The target was a phage head closure protein from Pediococcus.

Target sequence: MKNYKLSRMNKRCEFGTYVAGKENSFGQTVDVYQPDFTVYCGDYSISMAQAVTLLGLNIENTREIVIRHNDKVTSEQLVRLDDTEYKIITIDSDKGVNTFDVITLQESKGL

Starting minibinder sequence: SEEEEEAFEEFVRELGKMGPREIYRFFKVIFEAAEKQGALDKVLDLLKKLAEKFKDNEEMAELIKKMIEEVKRLM

Predicted complex (target, then binder):
Amino acid sequence: MKNYKLSRMNKRCEFGTYVAGKENSFGQTVDVYQPDFTVYCGDYSISMAQAVTLLGLNIENTREIVIRHNDKVTSEQLVRLDDTEYKIITIDSDKGVNTFDVITLQESKGL
Amino acid sequence: SEEEEEAFEEFVRELGKMGPREIYRFFKVIFEAAEKQGALDKVLDLLKKLAEKFKDNEEMAELIKKMIEEVKRLM
Repeated sequence: MKNYKLSRMNKRCEFGTYVAGKENSFGQTVDVYQPDFTVYCGDYSISMAQAVTLLGLNIENTREIVIRHNDKVTSEQLVRLDDTEYKIITIDSDKGVNTFDVITLQESKGL
Repeated sequence: SEEEEEAFEEFVRELGKMGPREIYRFFKVIFEAAEKQGALDKVLDLLKKLAEKFKDNEEMAELIKKMIEEVKRLM
């Protein structure tokens, strides 16, 4: 794992999940977002431009972030960052102590 | 085409600057998008071209082989 400079961790991101909400008067159940915790994060960049060109893919906004290793992070969580909600594609953790996690995010929907 | 070959050579250069873990994370995004859009065959073709480019790099060759197997399982 590359060393990551702590000065790049100047953003906060929020991990949370959707849970089943109450049924409305029309018999519909809507999911309710439940925040869990917030951590500092930094951007960890990967360029997708050439891959998009070669494959003709429509790739939704994708980014990587780095956080200090956090055992509470799971792939079922969503991440809210910069007024945008993301799903987690990968969590890449180093072994050891005082390490970092690199998390690949993809925009799940517009807010 | 000349544009496609230039894009491929640039792609090879960018991958050469990355470690295997970074490359795998990168391709996981591509696998998911390609599966949704019915383009896994294109990804497989690209991976086969990359296997030839990196055949003399044991670490990269093993990673690409693993990714080819993963794409085939998704198909």

All structures and binding outcomes here were computed predictions, not measurements.

The first mutant carried arginine in place of Glu4, glutamate in place of Ala7 and phenylalanine in place of Leu46. Its predicted effect on binding was unfavorable compared with the starting design, which remained the reference. Glu4 had grazed the target's Leu54, Ala7 had rested against it, and Leu46 had met target Leu55. Charge or bulk may have disturbed these hydrophobic contacts, but the mutant could not be placed reliably on the target.

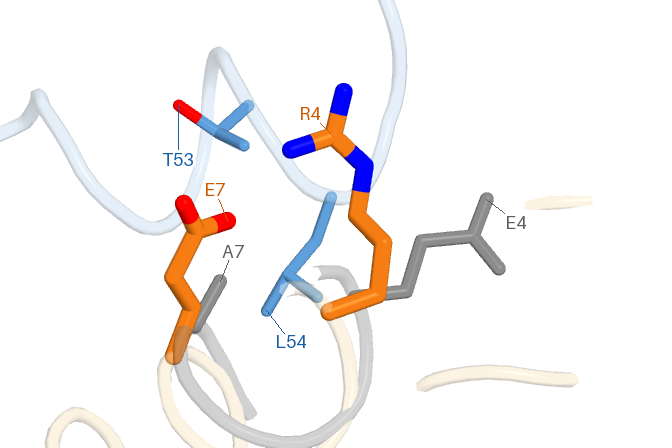
Arg4 and Glu7, overlaid on the earlier pose near target Thr53 and Leu54, with old side chains gray, new ones orange and target residues blue. Only one of the repeated predictions is pictured each time, with dashes for its possible hydrogen bonds; some don't hold up in repeat predictions, and the text doesn't count them.

With tyrosine in place of both Glu22 and Ala34, and aspartate in place of Glu32, the binder was predicted to be a looser partner. Glu22 had hydrogen-bonded to target Tyr44, Ala34 had lain against target Leu57, and Glu32 had brushed target Ile89. No dependable complex emerged, so crowding by the new rings was only a conjecture.

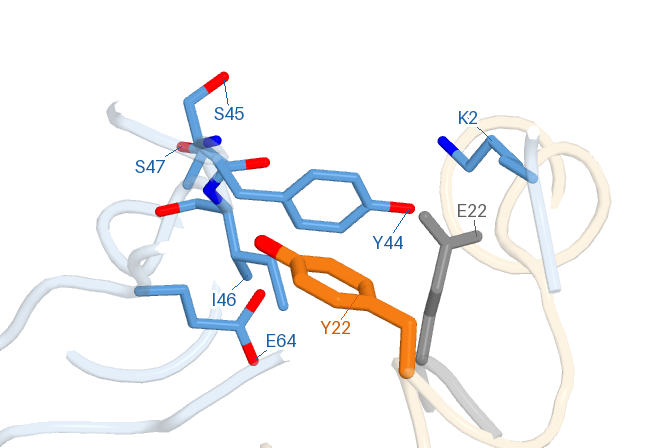
Tyrosine in place of Glu22, overlaid on the earlier pose near target Tyr44, Ile46 and Glu64.

When leucine stood in place of Glu4 and tyrosine in place of Gln37, the complex was expected to form less readily. Gln37 had lain along target Leu57 and Asn58, hydrogen-bonding to the latter's backbone. A rigid ring might not reproduce that bond, although the mutant's position was too uncertain to tell.

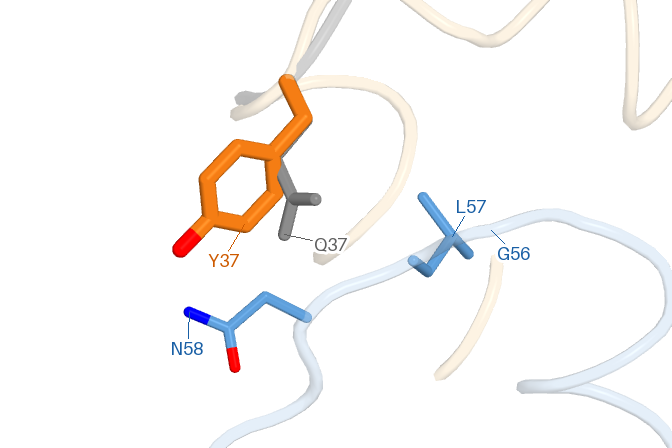
Tyrosine in place of Gln37, overlaid on the earlier pose beside target Gly56, Leu57 and Asn58.

Isoleucine in place of Ala7, leucine in place of Phe11 and serine in place of Gly19 were expected to leave affinity about the same, and the reference was kept. Ile7 added target Gln50 to its contact with Leu54, while Leu11 kept Gln50 but lost the phenyl ring's reach to Ala51 and Leu54. Gain and loss may have offset each other. Loop position 19 made no lasting contact in either form.

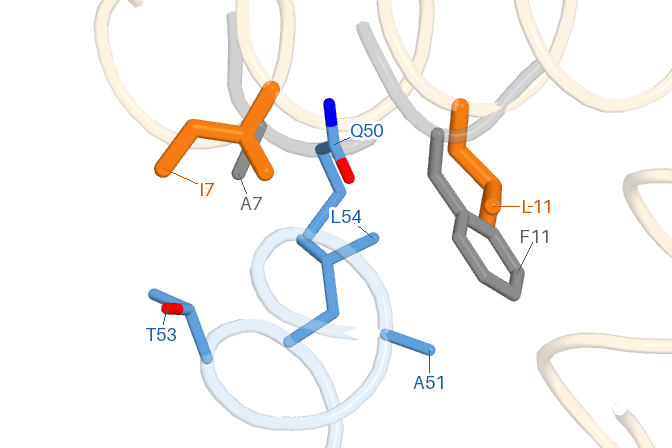
Leu11 and Ile7 with target Gln50, Ala51, Thr53 and Leu54.

By the model's reckoning, the mutant with tyrosine in place of Arg25 and proline in place of Ala33 was a weaker binder, and its placement was uncertain. Arg25 had formed salt bridges with target Glu64 and Asp92 and leaned on Val102. Tyrosine could not supply that charge, and proline probably strained the binder's second helix, where Ala33 had skimmed the target's loop from Leu57 to Ile59.

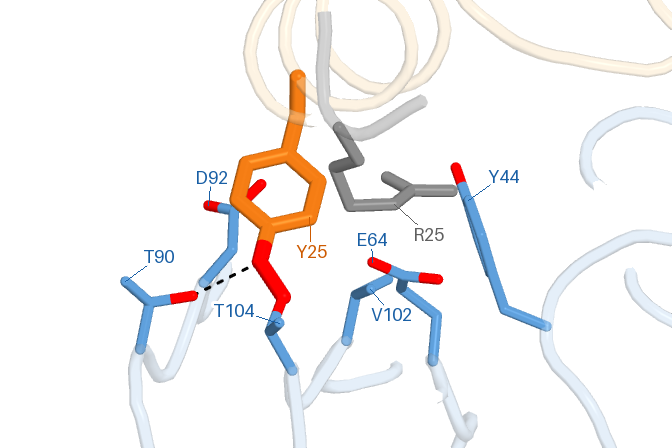
Tyrosine in place of Arg25 among target Glu64, Asp92 and Val102.

Arginine in place of both Ala7 and Lys36, with glutamate in place of Gln37, was computed to be unfavorable. Lys36 had sat near the target's Lys87, and arginine preserved the like charge. Glutamate lacked the amide hydrogens of Gln37, and Arg7 brought charge to a position facing target Leu54. Without a trustworthy structure, these remained possible causes only.

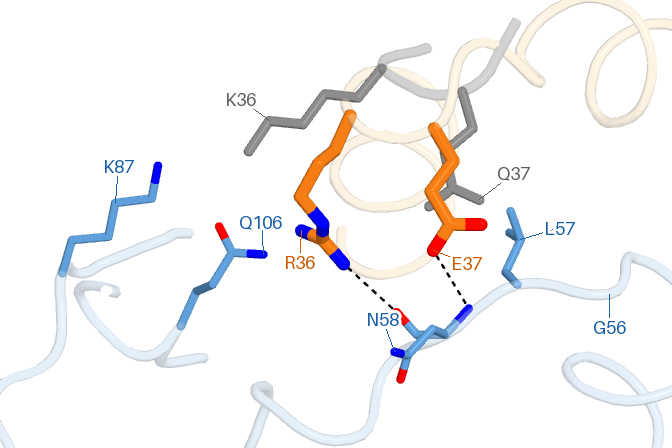
Glu37 and Arg36 near target Leu57, Asn58 and Lys87.

Given methionine in place of Phe8 and lysine in place of Arg25, the binder was modelled as a looser partner, with no well-defined position on the target. Phe8 had only grazed target Leu54, though it may have supported the binder's fold. Lysine kept the charge of Arg25 but perhaps could not span target Glu64 and Asp92 as the broad guanidinium group had.

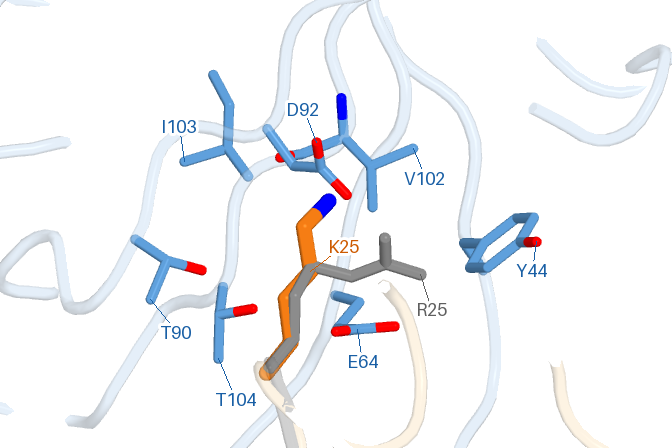
Lysine in place of Arg25, overlaid on the earlier pose near target Glu64, Asp92 and Val102.

With phenylalanine in place of Ala33 and lysine in place of Ala39, the complex was predicted to form more readily, and this mutant became the reference. Both alanines had scarcely reached the target. Phe33 now lay against target Ile59, Thr62, Ile89 and Gln106, while Lys39 ran along Leu57 and hydrogen-bonded to the backbone of Gly56. Both substitutions apparently used surface that a methyl group had left uncovered, so the credit could not be divided.

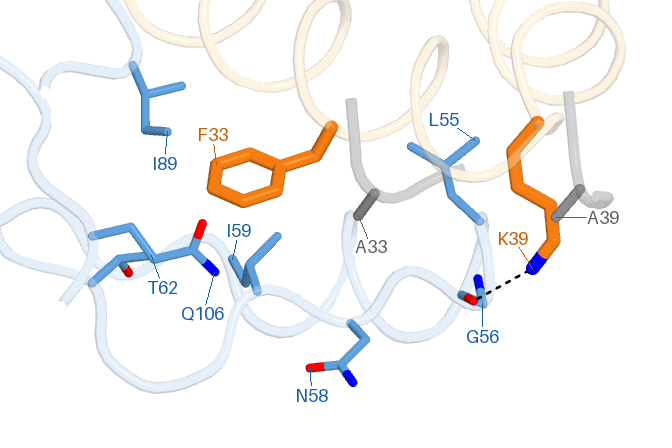
Phe33 and Lys39 with target Gly56, Ile59, Thr62, Ile89 and Gln106.

Arginine in place of Tyr24 and methionine in place of Phe26 were expected to raise affinity greatly, and both were carried into a new reference. Phe26 had touched target Met48 and Ala51, whereas Met26 met Ile46. Position 24 had no persistent contact before or after. Elsewhere, binder Arg25 gained target Ile46, and binder Lys28 gained Thr90 and a hydrogen bond to the backbone of Ile91, although binder Glu22 lost its bond to Tyr44. Flexible methionine may have let the helix settle better, and arginine may have complemented nearby target acids.

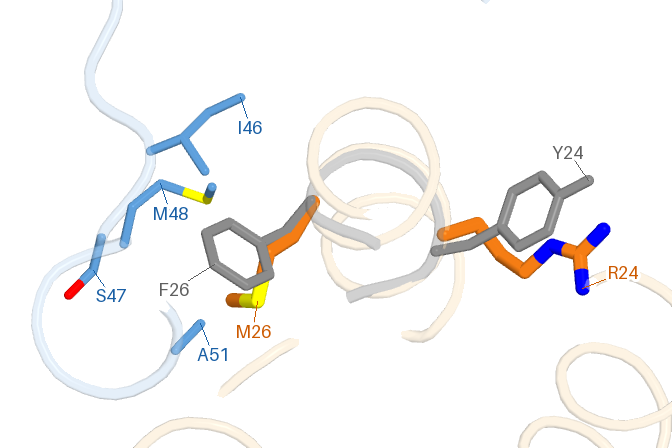
Met26 and Arg24, shown with target Ile46, Ser47, Met48 and Ala51.

The mutant with glutamine in place of Arg21 and arginine in place of Glu32 was, in the model, about as good a binder as the reference, which was retained. Arg21 had formed salt bridges with target Asp92 and Asp94 and bonded to the backbone of Ser93. Gln21 managed only a hydrogen bond to Asp94. Position 32 lay against target Ile89 and Thr90 with either charge. The salt bridges were perhaps dispensable, unless Arg32 compensated for them.

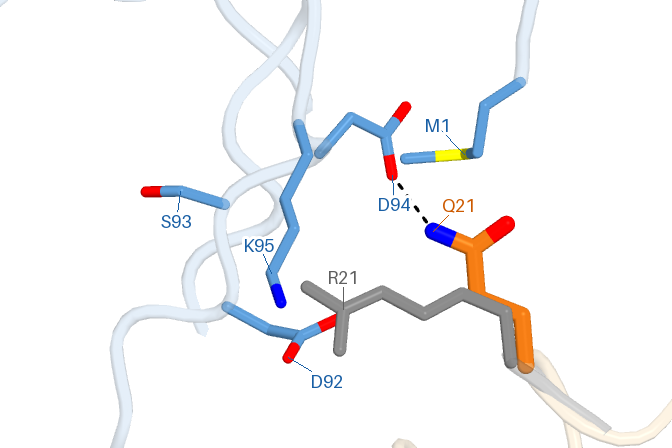
Glutamine in place of Arg21 beside target Asp92, Ser93 and Asp94.

Leucine in place of both Glu22 and Ala34, with asparagine in place of Gln37, had a strongly unfavorable predicted effect and yielded no credible complex. In the reference, Glu22 formed a salt bridge with target Lys5, which leucine could not make. Asparagine may have been too short to reach the backbone of target Asn58, and Leu34 too large beside target Leu57.

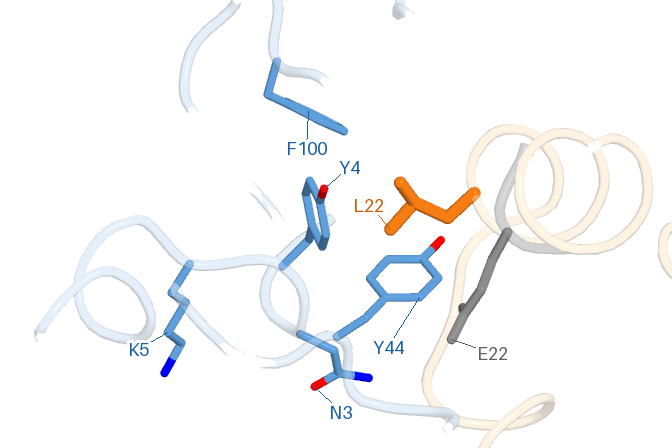
Leucine in place of Glu22 near target Lys5 and Tyr44.

Lysine in place of Glu4 and tyrosine in place of Met26 made the binder a looser partner in the prediction. Lys4 stayed at the fringe of the interface. Tyr26 kept target Ile46, added Met48 and Ala51, and hydrogen-bonded to the backbone of Ser47. However, binder Phe11, Arg25 and Glu32 lost their hold on target Ala51, Ile46 and Thr90, respectively. The ring may have made its own contacts at its neighbors' expense.

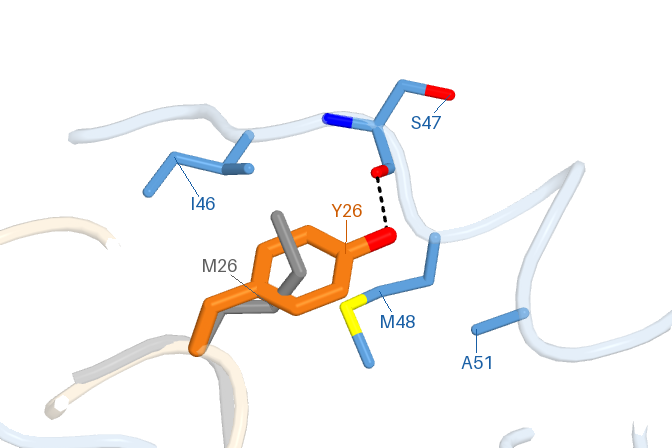
Tyrosine in place of Met26 among target Ile46, Ser47, Met48 and Ala51.

When the binder took histidine in place of Glu10 and leucine in place of Lys28, its complex was expected to form less readily. His10 stayed against target Gln50 and added a hydrogen bond to it. Leu28 touched target Thr90 and Asp92 but gave up the bond to the backbone of Ile91. Setting a hydrocarbon in place of an amine beside that aspartate was a plausible cost, as were contacts lost by binder Ala7, Ile30 and Leu46.

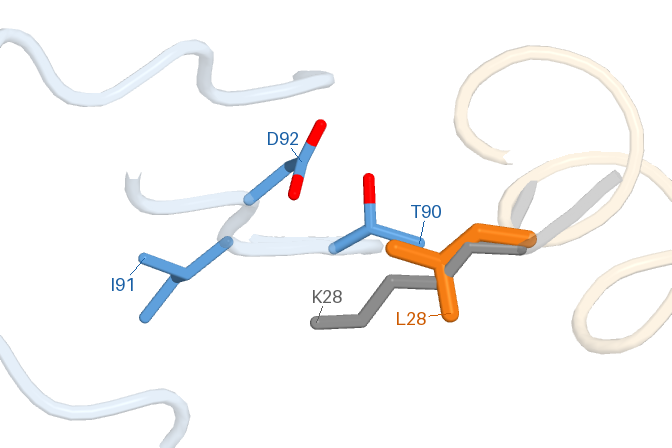
Leucine in place of Lys28 beside target Thr90, Ile91 and Asp92.

Aspartate in place of Glu14 and leucine in place of Val29 were expected to lower affinity sharply. Glu14 had hydrogen-bonded to target Ser47, which the shorter aspartate merely brushed. Leu29 kept the valine's contact with target Thr104 and added Thr90. The lost bond or a tight fit against the target's strands may have mattered, but the contacts did not readily explain so large a drop.

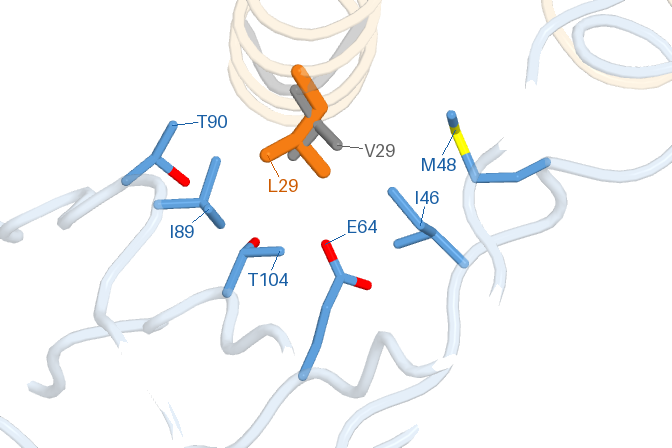
Leucine in place of Val29 near target Thr90 and Thr104.

With tryptophan in place of Phe8, lysine in place of Arg25 and glutamate in place of Gln37, the mutant was reckoned by the model a far weaker binder. Trp8 met target Leu54 more fully, and Glu37 still bonded to the backbone of target Asn58. Lys25 kept target Ile46, Asp92 and Val102 as neighbors, but exchanged the Asp92 salt bridge and Tyr44 hydrogen bond for bonds to Thr90 and Thr104. Binder Phe33 also lost target Thr62. A partly buried amine without an acidic partner may have been costly.

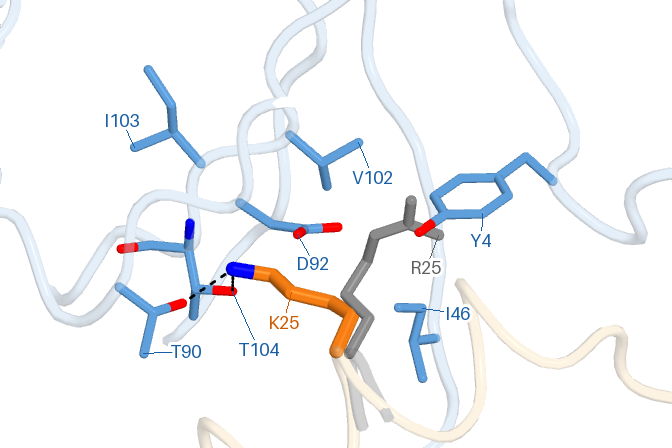
Lysine in place of Arg25 among target Thr90, Asp92, Val102 and Thr104.

Methionine in place of Phe33 and glycine in place of Ala34 were together predicted to be highly unfavorable. Met33 lost the ring's contacts with target Ile59 and Ile89 and only grazed Thr62 and Gln106. Position 34 remained in slight contact with target Leu57. The result fitted a need for a broad hydrophobic face at position 33, although glycine could also have loosened the helix.

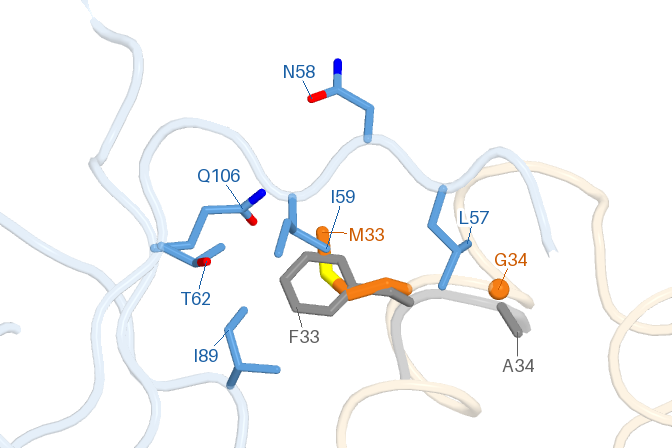
Met33 and Gly34 near target Leu57, Ile59, Thr62, Ile89 and Gln106.

Aspartate in place of Glu4, leucine in place of Phe11 and isoleucine in place of Arg25 gave a partner predicted to be tighter, and it became the reference. Asp4 and binder Phe8 now lay against target Leu54, and Leu11 kept the phenylalanine's contacts with Gln50, Ala51 and Leu54. Ile25 gave up the arginine's polar bonds but still met target Ile46, Asp92 and Val102, while binder Arg21 gained target Met1 and a bond to the backbone of Asp92. A compact hydrophobic side chain may have suited position 25, particularly with binder Arg21, Arg24 and Lys28 now pairing with Asp92, but no mutant tested it alone.

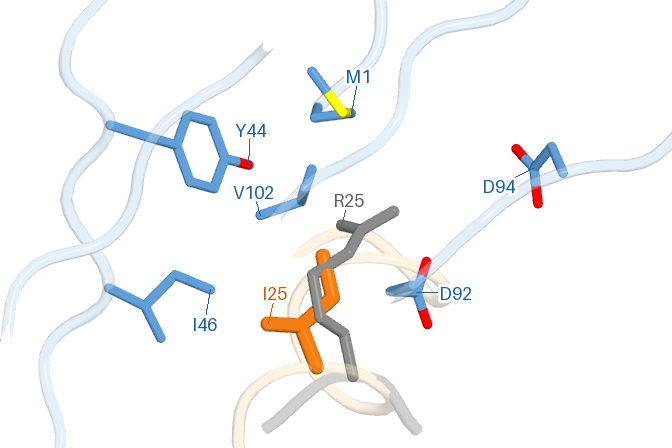
Isoleucine in place of Arg25 among target Ile46, Asp92 and Val102.

This mutant was the best design overall, with a confidently modelled interface and far stronger predicted binding than the starting design. It carried Asp4, Leu11, Arg24, Ile25, Met26, Phe33 and Lys39.

Final sequence: SEEDEEAFEELVRELGKMGPREIRIMFKVIFEFAEKQGKLDKVLDLLKKLAEKFKDNEEMAELIKKMIEEVKRLM

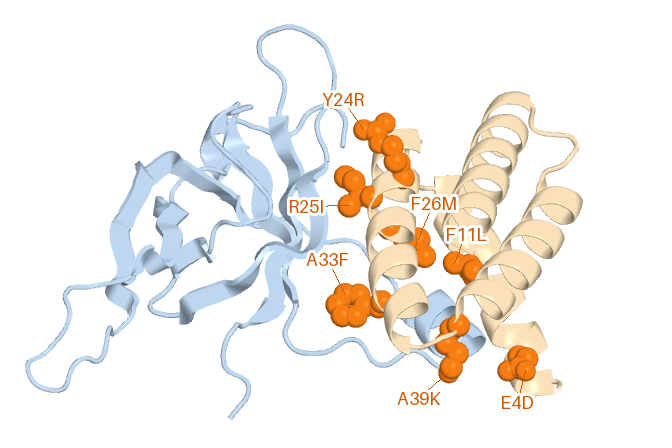
The final complex, with the target pale blue, the binder pale orange and side chains that differ from the start as orange spheres.

The predictions favored a binder whose second helix presented well-fitted hydrophobic side chains: isoleucine at 25 against target Ile46 and Val102, methionine at 26 against Ile46 and Met48, valine at 29 against Met48 and Thr104, and phenylalanine at 33 against Ile59 and Ile89. The flanking helices covered target Leu54 with binder Ala7, Phe8 and Leu11, and target Leu55 with binder Lys42, Val43 and Leu46.

Around this core, the favored design set positive side chains at 21, 24 and 28 toward the target's Asp92 and Asp94, though Arg21 appeared replaceable. It kept Glu22 for target Tyr44, and used Gln37 and Lys39 to reach the backbone of the target's Gly56 to Asn58 loop.

Because substitutions were always combined, the cautions were provisional. The predictions argued against lysine or tyrosine at 25, tyrosine at 26, leucine at 28 or 29, proline or methionine at 33, and shortening Glu14, and every mutant that altered Glu22, Ala34 or Gln37 fared worse. They favored covering unused target surface while preserving neighboring contacts, since a side chain that touched more of the target did not reliably improve predicted binding.